Engineer: The target is a cysteine-rich CPCC protein from Streptomycetaceae, or possibly one domain of it: MTVFHCTTCATALTNDLAELPRLPAFPEFDGRVQADGLRRAPSTVPAGYFAVQPEPWGAPFAPTDDCVAAYPGGPCMTDPDGDGFLVSAGPRDTVVIHPDDAPELRPDPDYRDAGCCGLRGTEGMNRFCPGCGAEVGTQVSECYTPYELHLDPGRVRRTA

The starting design is a 93-residue minibinder: GGPFMMDVPPPNSPQLIEAMRESVALFEEYLPYLTDEQREAVEQLKAAAEAGDVDLKIIRIFIDLMGEVHDAGTEPLLDLNNRIVRKMRKAAQ

Here is the predicted structure of the unmutated complex.
């Protein structure tokens, strides 16, 4: 079992988690309002587990001329500042968890990532350490995205 | 808002051309909810699908239109957005 801690202040960020050998496939989701009143997919990673995303994920994004997945298994994303598209130049080896397994993380006080139905996950880290306020991860929860929390591997440290 | 994103088959692939035709048909079911500018974008998508020439420029128009429909946030337009996203995701598999 593993707990992730803030590298800045050592605050425990997550419940006890078991490692999955790979990131699960996205659950089926038709975009309709769920029992909780939200248009939000089921979490990619089940509660009590974590998986590592070995490929670049999240912000920052770099321009590309091709419509390719912005991150593994993900969507094509337009570049508002040019004629082309965007691909993740974010960190490798992000720690992917059910957002409920880090219940005390604080939201971005400026709420920069807000979309119509949830968090876009495109404007940089939007989850903050409750102990010291340091950025620790990015949650994505829009109706057109997976539902995931990615902890930045340079901002968290695992313990057994 | 920030940039919108969605699953899309490769440019000019048969899967994209067919999914685009079907997506245009869905947009056309919801025309009363679209602005004049959005309807013009739908006509561009339609023309491209009929020509079998759905290139990167058309894909960009499509994704941007989908973002506008999503950001409007009304129940009809969220339903439209979700139906098209599902169709494109299936086509991109």

Where do they meet?

Analyst: Mostly on target loops. The binder's N-terminal loop runs along target Pro75 to Thr78. Its helix 3 reaches from target Cys67 and Phe85 across Thr78 to Tyr144, and its helix 4 faces target Asp30, Gly31 and Arg39. All structures and binding changes here are computed from predicted interfaces, not measured.

Engineer: Every mutation is in the binder, and each step is compared with the baseline, the best design so far. Asp7, in the N-terminal loop, grazes target Gly73 to Pro75, while Leu78 in helix 4 rests against target Arg39, Cys116 and Cys117. What would you expect Asp7Leu with Leu78Ile to do to binding?

Analyst: Probably weaken it greatly, so the baseline stays. No reliable complex emerges. Isoleucine branches nearer the backbone and may fit leucine's space poorly, but either mutation could be responsible.

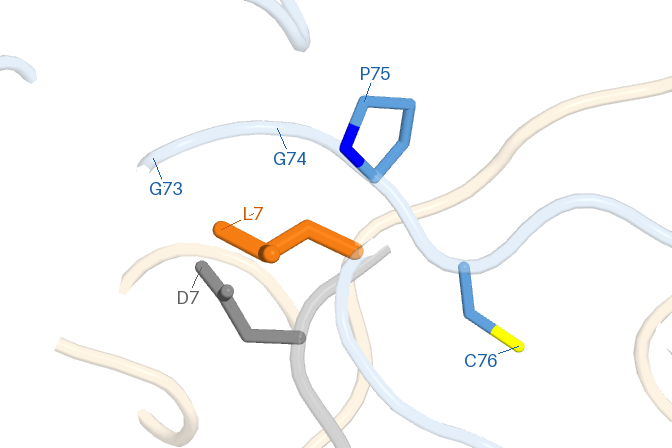
Asp7Leu beside target Gly73 to Cys76, with the old side chain gray, the new one orange and target residues blue. The close-ups each come from a single predicted structure, whose polar contacts are dashed; a bond that most other predictions lack is treated as absent in the text.

Engineer: Asp64 in helix 3 hydrogen-bonds to target Thr78, and Glu75 in helix 4 forms a salt bridge with target Arg39. Assess whether Asp64Glu with Glu75Gly gains or loses affinity.

Analyst: It is likely to lose a great deal, and the binder cannot be placed with confidence. Glutamate may overreach the threonine, while glycine removes a charge partner.

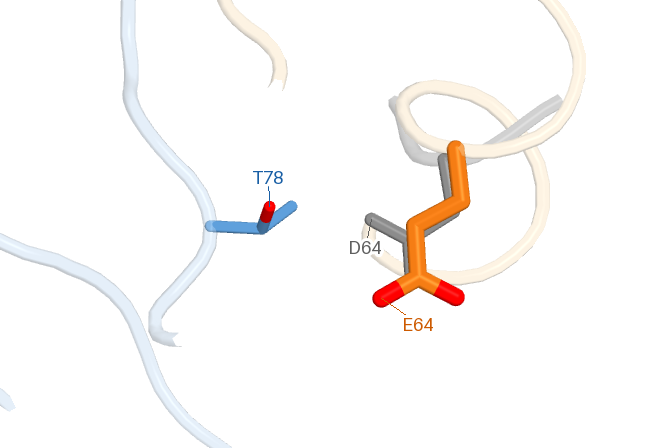
Asp64Glu beside target Thr78.

Engineer: Take Asp7, skimming the target's glycines, and Asp64, bonded to its Thr78. In the model, does Asp7Glu with Asp64His tighten or loosen the complex?

Analyst: It loosens it. Glu7 settles against target Gly74 and Pro75, but His64 finds no lasting partner, and binder Phe4 loses its backbone hydrogen bond to target Thr78. Those losses around the threonine plausibly outweigh the gain.

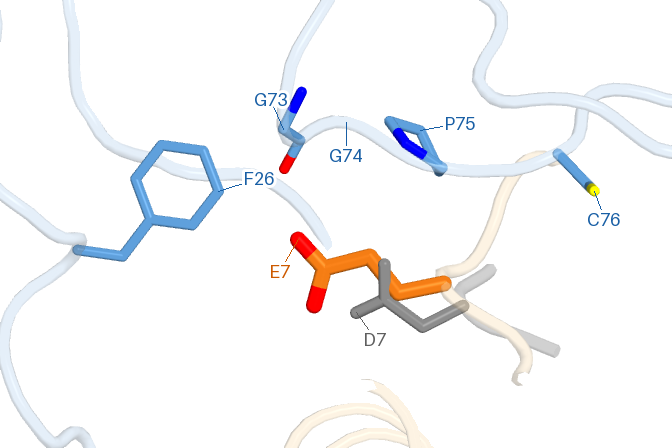
Asp7Glu with target Phe26 and Gly73 to Cys76.

Engineer: Asp71 in helix 3 pairs with target Arg120, as Glu75 does with target Arg39. Is Asp71Tyr with Glu75Lys expected to enhance or reduce affinity?

Analyst: Expected to reduce it sharply, with no dependable binding arrangement. Both acids are gone, and lysine probably brings positive charge near an arginine.

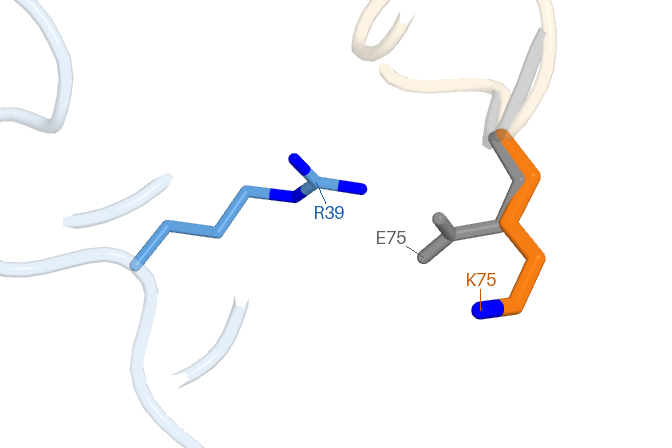
Glu75Lys beside target Arg39, with the variant overlaid on the earlier design's pose.

Engineer: Arg86 in helix 4 leans on target Asp30. What happens to binding if we go with Arg86Tyr?

Analyst: It is predicted to improve, and this becomes the baseline. Tyr86 lies against target Phe29, Asp30 and Gly31 and hydrogen-bonds to the backbone of target Cys143 and Thr145. Nearby, binder Asn82 trades its hydrogen bond from target Gly31 to Arg39, and binder Val85 meets target Tyr144. The tyrosine seems to bridge separate target loops, offering its ring to one and its hydroxyl to the other.

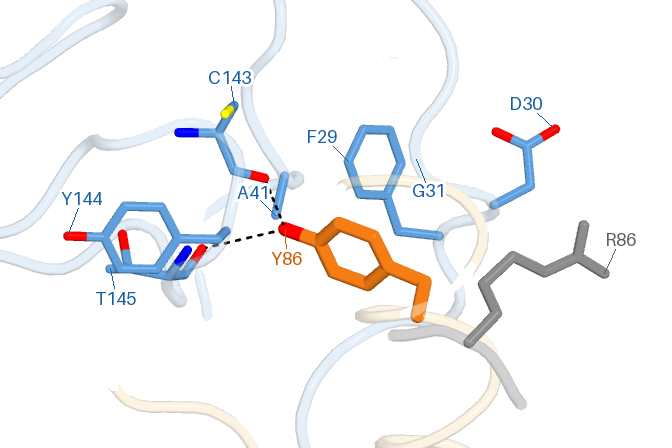
Arg86Tyr among target Phe29 to Gly31 and Cys143 to Thr145.

Engineer: In helix 3, Arg60 hydrogen-bonds to the target backbone at Asp79 and Gly82 to Gly84. His70 touches target Cys116 and Tyr144 and bonds to Glu142. Is binding better after Arg60Ser with His70Phe?

Analyst: No, it is predicted to be far worse, and the docking is uncertain. Serine is probably too short to reach that loop, and phenylalanine cannot replace histidine's hydrogen bond.

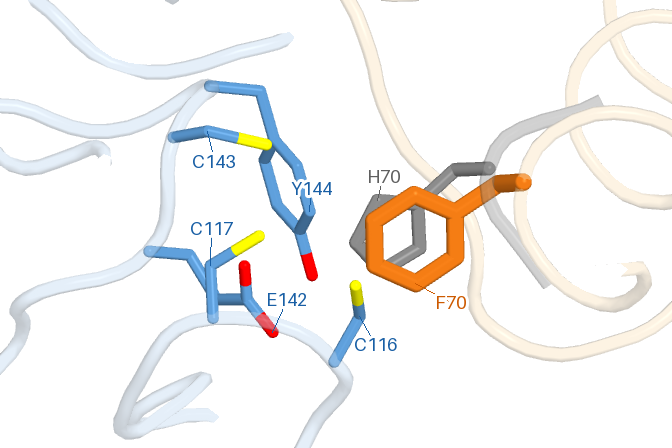
His70Phe near target Cys116, Cys117 and Glu142 to Tyr144.

Engineer: Glu75 still bridges to target Arg39. What would you expect from Glu75Gly alone?

Analyst: Probably weaker binding. Gly75 hardly reaches the arginine. With the mutation isolated, the lost salt bridge is a natural explanation, though glycine may also destabilize the helix.

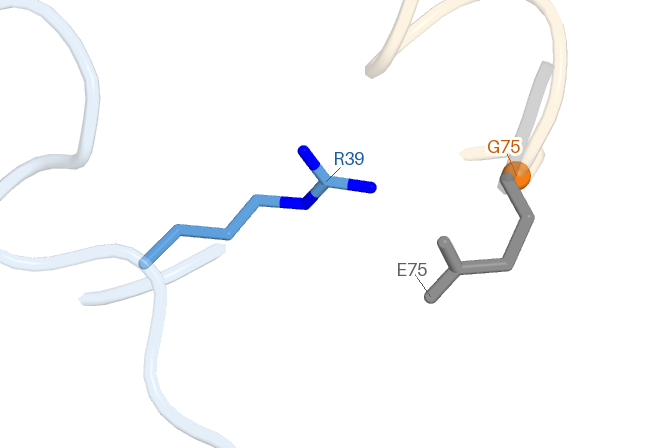
Glu75Gly beside target Arg39.

Engineer: Ile63 in helix 3 sits against target Cys76 and Thr78, and Arg89 in helix 4 against target Phe26. Assess Ile63Asp with Arg89Val.

Analyst: Likely to lose affinity heavily, leaving no credible complex. Aspartate may be costly to bury where isoleucine sits, and valine has much less reach than arginine.

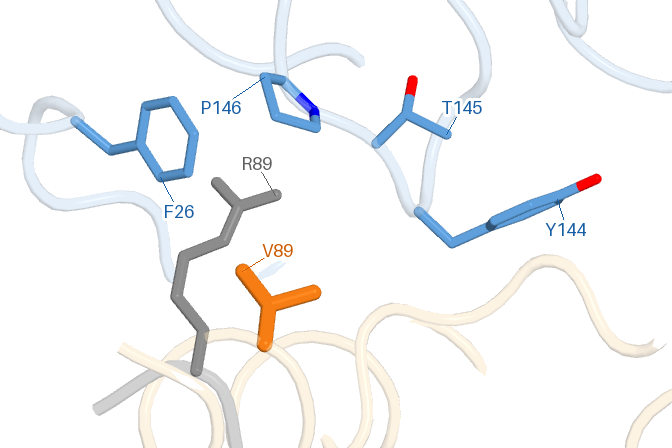
Arg89Val with target Phe26 and Tyr144 to Pro146.

Engineer: Ile59 in helix 3 contacts target Cys67 and Phe85, next to Arg60 and its bonds into the target's Asp79 loop. Does Ile59Leu with Arg60Tyr tighten or loosen the modelled complex?

Analyst: It loosens it. Leu59 keeps target Cys67 but lets go of Phe85. Tyr60 picks up that phenylalanine and still bonds to target Asp79 and Gly82. However, binder Pro3 leaves target Pro80 and Leu86, and binder Phe4 loses its backbone bond. The ring may disturb the seating of the N-terminal loop, though leucine could contribute.

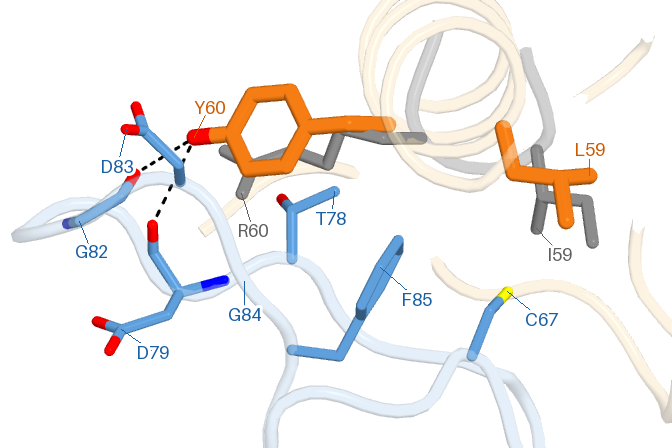
Arg60Tyr and Ile59Leu with target Cys67, Thr78, Asp79 and Gly82 to Phe85.

Engineer: Met5, in the N-terminal loop, touches target Pro75, Met77 and Tyr144. Asn82 in helix 4 touches target Gly31 and Cys143 and bonds to Arg39. Is Met5Tyr with Asn82His expected to be enhancing or reducing?

Analyst: Expected to be strongly reducing. Yet Tyr5 adds target Thr122, Thr145 and a bond to the Arg120 backbone, and His82 keeps asparagine's partners. Binder Leu78 does slip off target Arg39, but the contacts don't explain so large a drop.

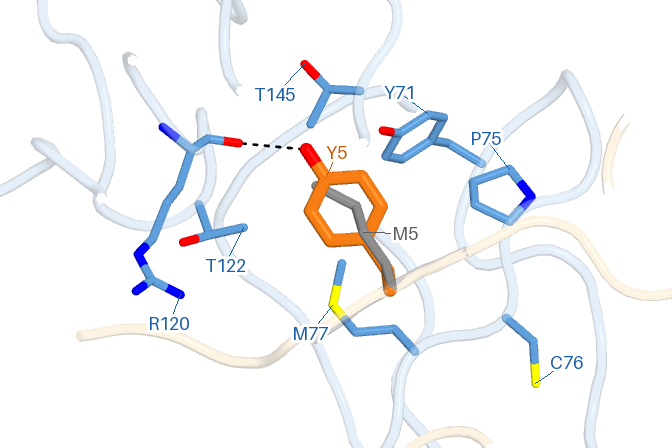
Met5Tyr with target Pro75 to Met77, Arg120, Thr122 and Thr145.

Engineer: Met5 lies on target Pro75, Met77 and Tyr144, and Tyr86 spans the target's Asp30 and Cys143 loops. What happens with Met5Pro and Tyr86Ala?

Analyst: Predicted binding gets much weaker. Pro5 retains methionine's neighbours, but Ala86 holds nothing consistently. Binder Phe4 and Asn82 also lose their bonds to target Thr78 and Arg39, respectively. Removing the tyrosine probably hurts, and proline may distort the adjacent backbone.

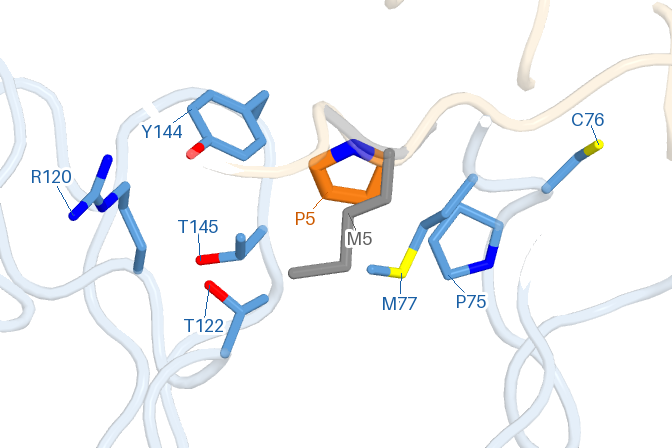
Met5Pro with target Pro75 to Met77, Tyr144 and Thr145.

Engineer: Ile59 touches target Cys67 and Phe85, and Asp64 bonds to target Thr78. Is binding better after Ile59Leu with Asp64Lys?

Analyst: No, far worse in the prediction. Leu59 again misses target Phe85, and Lys64 has no stable contact. Every replacement of Asp64 so far accompanies a loss, suggesting a short acceptor suits the threonine, although none is made alone.

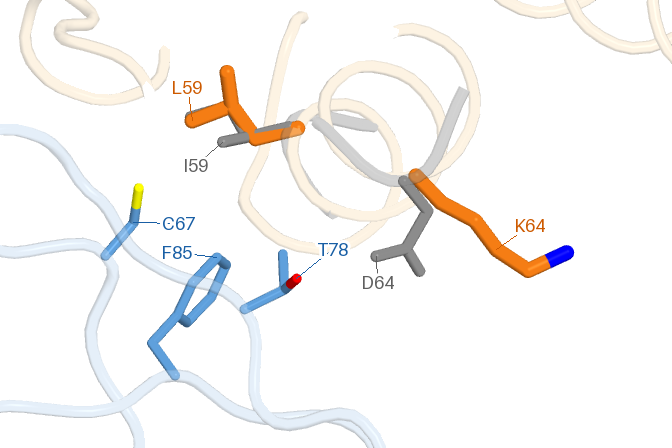
Ile59Leu and Asp64Lys with target Cys67, Thr78 and Phe85.

Engineer: Phe4 pairs its backbone with target Thr78 and rests on target Tyr144, while Arg60 reaches into the target's Asp79 loop. What would you expect from Phe4Glu with Arg60Ser?

Analyst: Probably much weaker binding. Glu4 disengages, Ser60 only brushes target Thr78 and Phe85, and the binder moves on the surface, with its Pro3 leaving target Met77, Pro80 and Leu86. Losing both the aromatic contact and the long hydrogen-bond donor may leave this region unanchored.

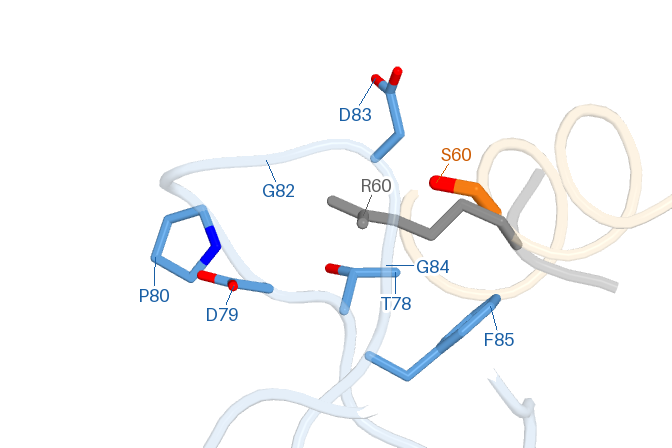
Arg60Ser with target Thr78 to Pro80 and Gly82 to Phe85.

Engineer: With Ile59 against target Cys67 and Phe85, and Glu75 paired to target Arg39, assess Ile59Leu with Glu75Met.

Analyst: Likely to lose affinity. Leu59 once more keeps only the cysteine, and Met75 scarcely meets the arginine. Methionine has length and suits a helix, so this hints that charge matters at 75, though leucine clouds the comparison.

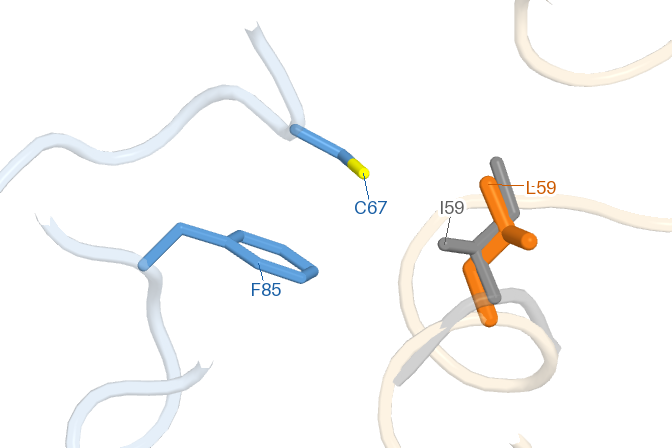
Ile59Leu with target Cys67 and Phe85.

Engineer: Ile63 covers target Cys76 and Thr78, and Arg89 lies against target Phe26. Does Ile63Lys with Arg89Met tighten or loosen the modelled complex?

Analyst: It loosens it drastically, and no trustworthy placement remains. Both charge signs at 63 now accompany large losses, consistent with a need for a nonpolar side chain, but position 89 changes each time too.

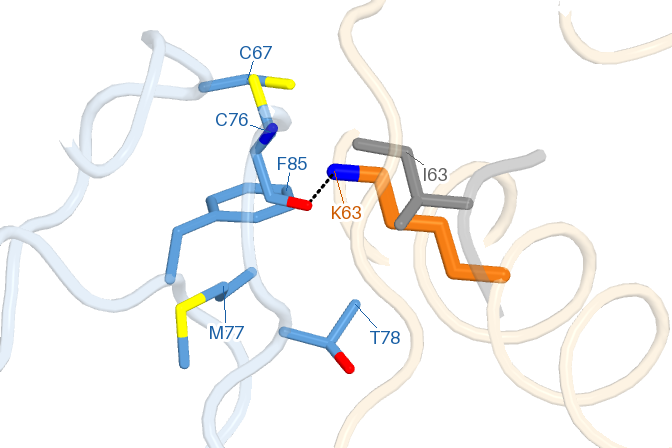
Ile63Lys with target Cys67, Cys76 to Thr78 and Phe85.

Engineer: Arg60 bonds to the target backbone at Asp79 and Gly82 to Gly84, and the terminal Gln93 just skims target Phe26. Is Arg60Lys with Gln93Arg expected to be enhancing or reducing?

Analyst: Expected to be enhancing, so both join Tyr86 in the baseline. Lys60 keeps the bonds to target Asp79 and Gly82 and lies along Thr78, Asp83 and Gly84. Arg93 only grazes target Phe26 and Pro27. A long, flexible cation plausibly suits this acidic loop, but the contacts don't explain the gain, and neither mutation is isolated.

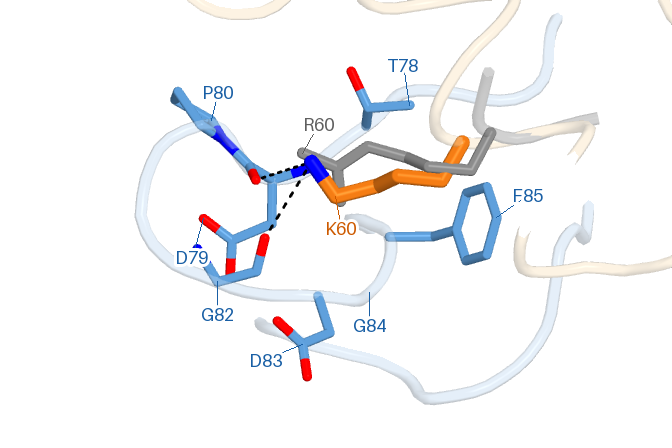
Arg60Lys with target Thr78 to Pro80 and Gly82 to Phe85.

Engineer: Met5 touches target Pro75, Met77 and Tyr144, and Leu56 in helix 3 touches target Asp66, Cys67 and Phe85. What happens with Met5Gln and Leu56Pro?

Analyst: Predicted binding improves, and both are carried forward. Gln5 keeps the same neighbours, while Pro56 drops only target Asp66. Binder Val8 now meets target Cys76, binder Pro11 meets target Cys67, and binder Lys60 meets target Phe85. The compact proline may let the N-terminal loop settle closer, though glutamine could equally be responsible.

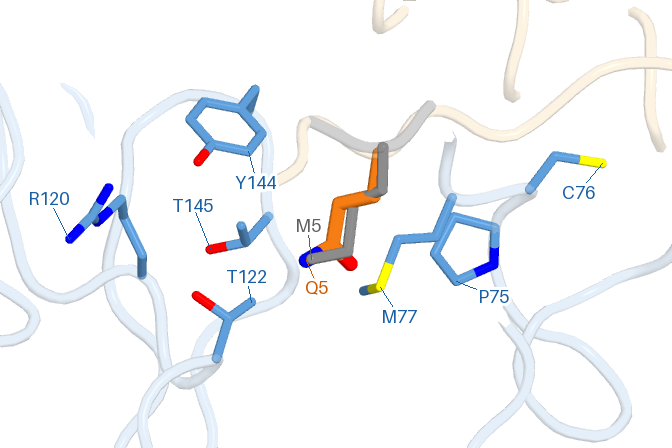
Met5Gln with target Pro75 to Met77, Tyr144 and Thr145.

Engineer: Glu75 still pairs with target Arg39, and Arg89 still touches target Phe26. Is binding better after Glu75Gly with Arg89Val?

Analyst: No, it is predicted to be worse, and the baseline stands. Neither new residue maintains contact, and binder Leu78 loses target Arg39. Glu75Gly alone is already unfavorable in the earlier model, so valine's share is unclear.

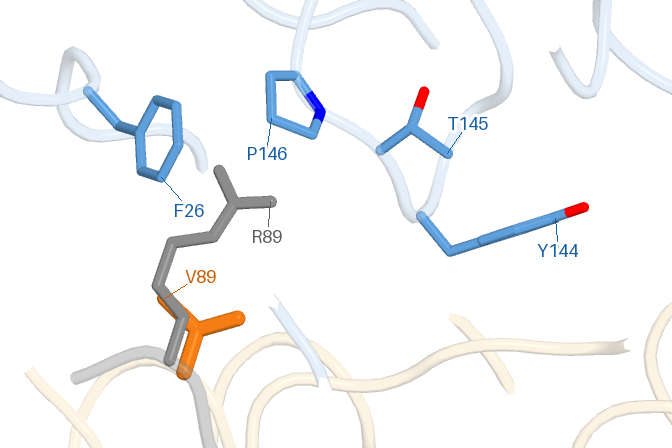
Arg89Val with target Phe26 and Tyr144 to Pro146.

Engineer: Which design comes out best overall?

Analyst: The one carrying Met5Gln, Leu56Pro, Arg60Lys, Arg86Tyr and Gln93Arg, predicted to bind far better than the start through a confidently modelled interface: GGPFQMDVPPPNSPQLIEAMRESVALFEEYLPYLTDEQREAVEQLKAAAEAGDVDPKIIKIFIDLMGEVHDAGTEPLLDLNNRIVYKMRKAAR

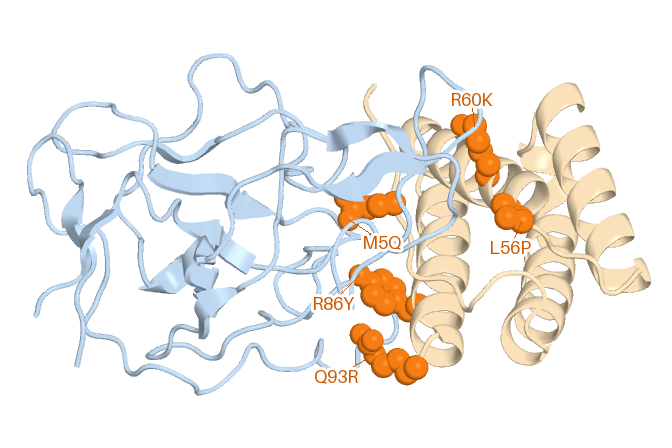
The final complex, with the target pale blue, the binder pale orange and side chains that differ from the start as orange spheres.

Engineer: What does this target want from a binder?

Analyst: The clearest preferences in the predictions come from single mutations: tyrosine at binder position 86, bridging the target's Asp30 and Cys143 loops, and glutamate at 75, facing target Arg39.

Paired mutations give softer evidence. They favor a long cation at binder position 60 for the target's Asp79 loop, aspartate at 64 for target Thr78, and isoleucines at 59 and 63 against target Phe85 and Cys76, respectively. The best model also keeps binder Phe4 and Met6 paired with the target backbone, His70 bonded to target Glu142, and Leu78, Asp79 and Asn82 around target Arg39. It accommodates glutamine at binder position 5 and proline at 56.

The predictions argue against removing the acid at 75, putting charge at 63, shrinking 60 or 86 to serine or alanine, and dislodging the N-terminal loop. Extra contacts from larger side chains do not by themselves bring better predicted binding.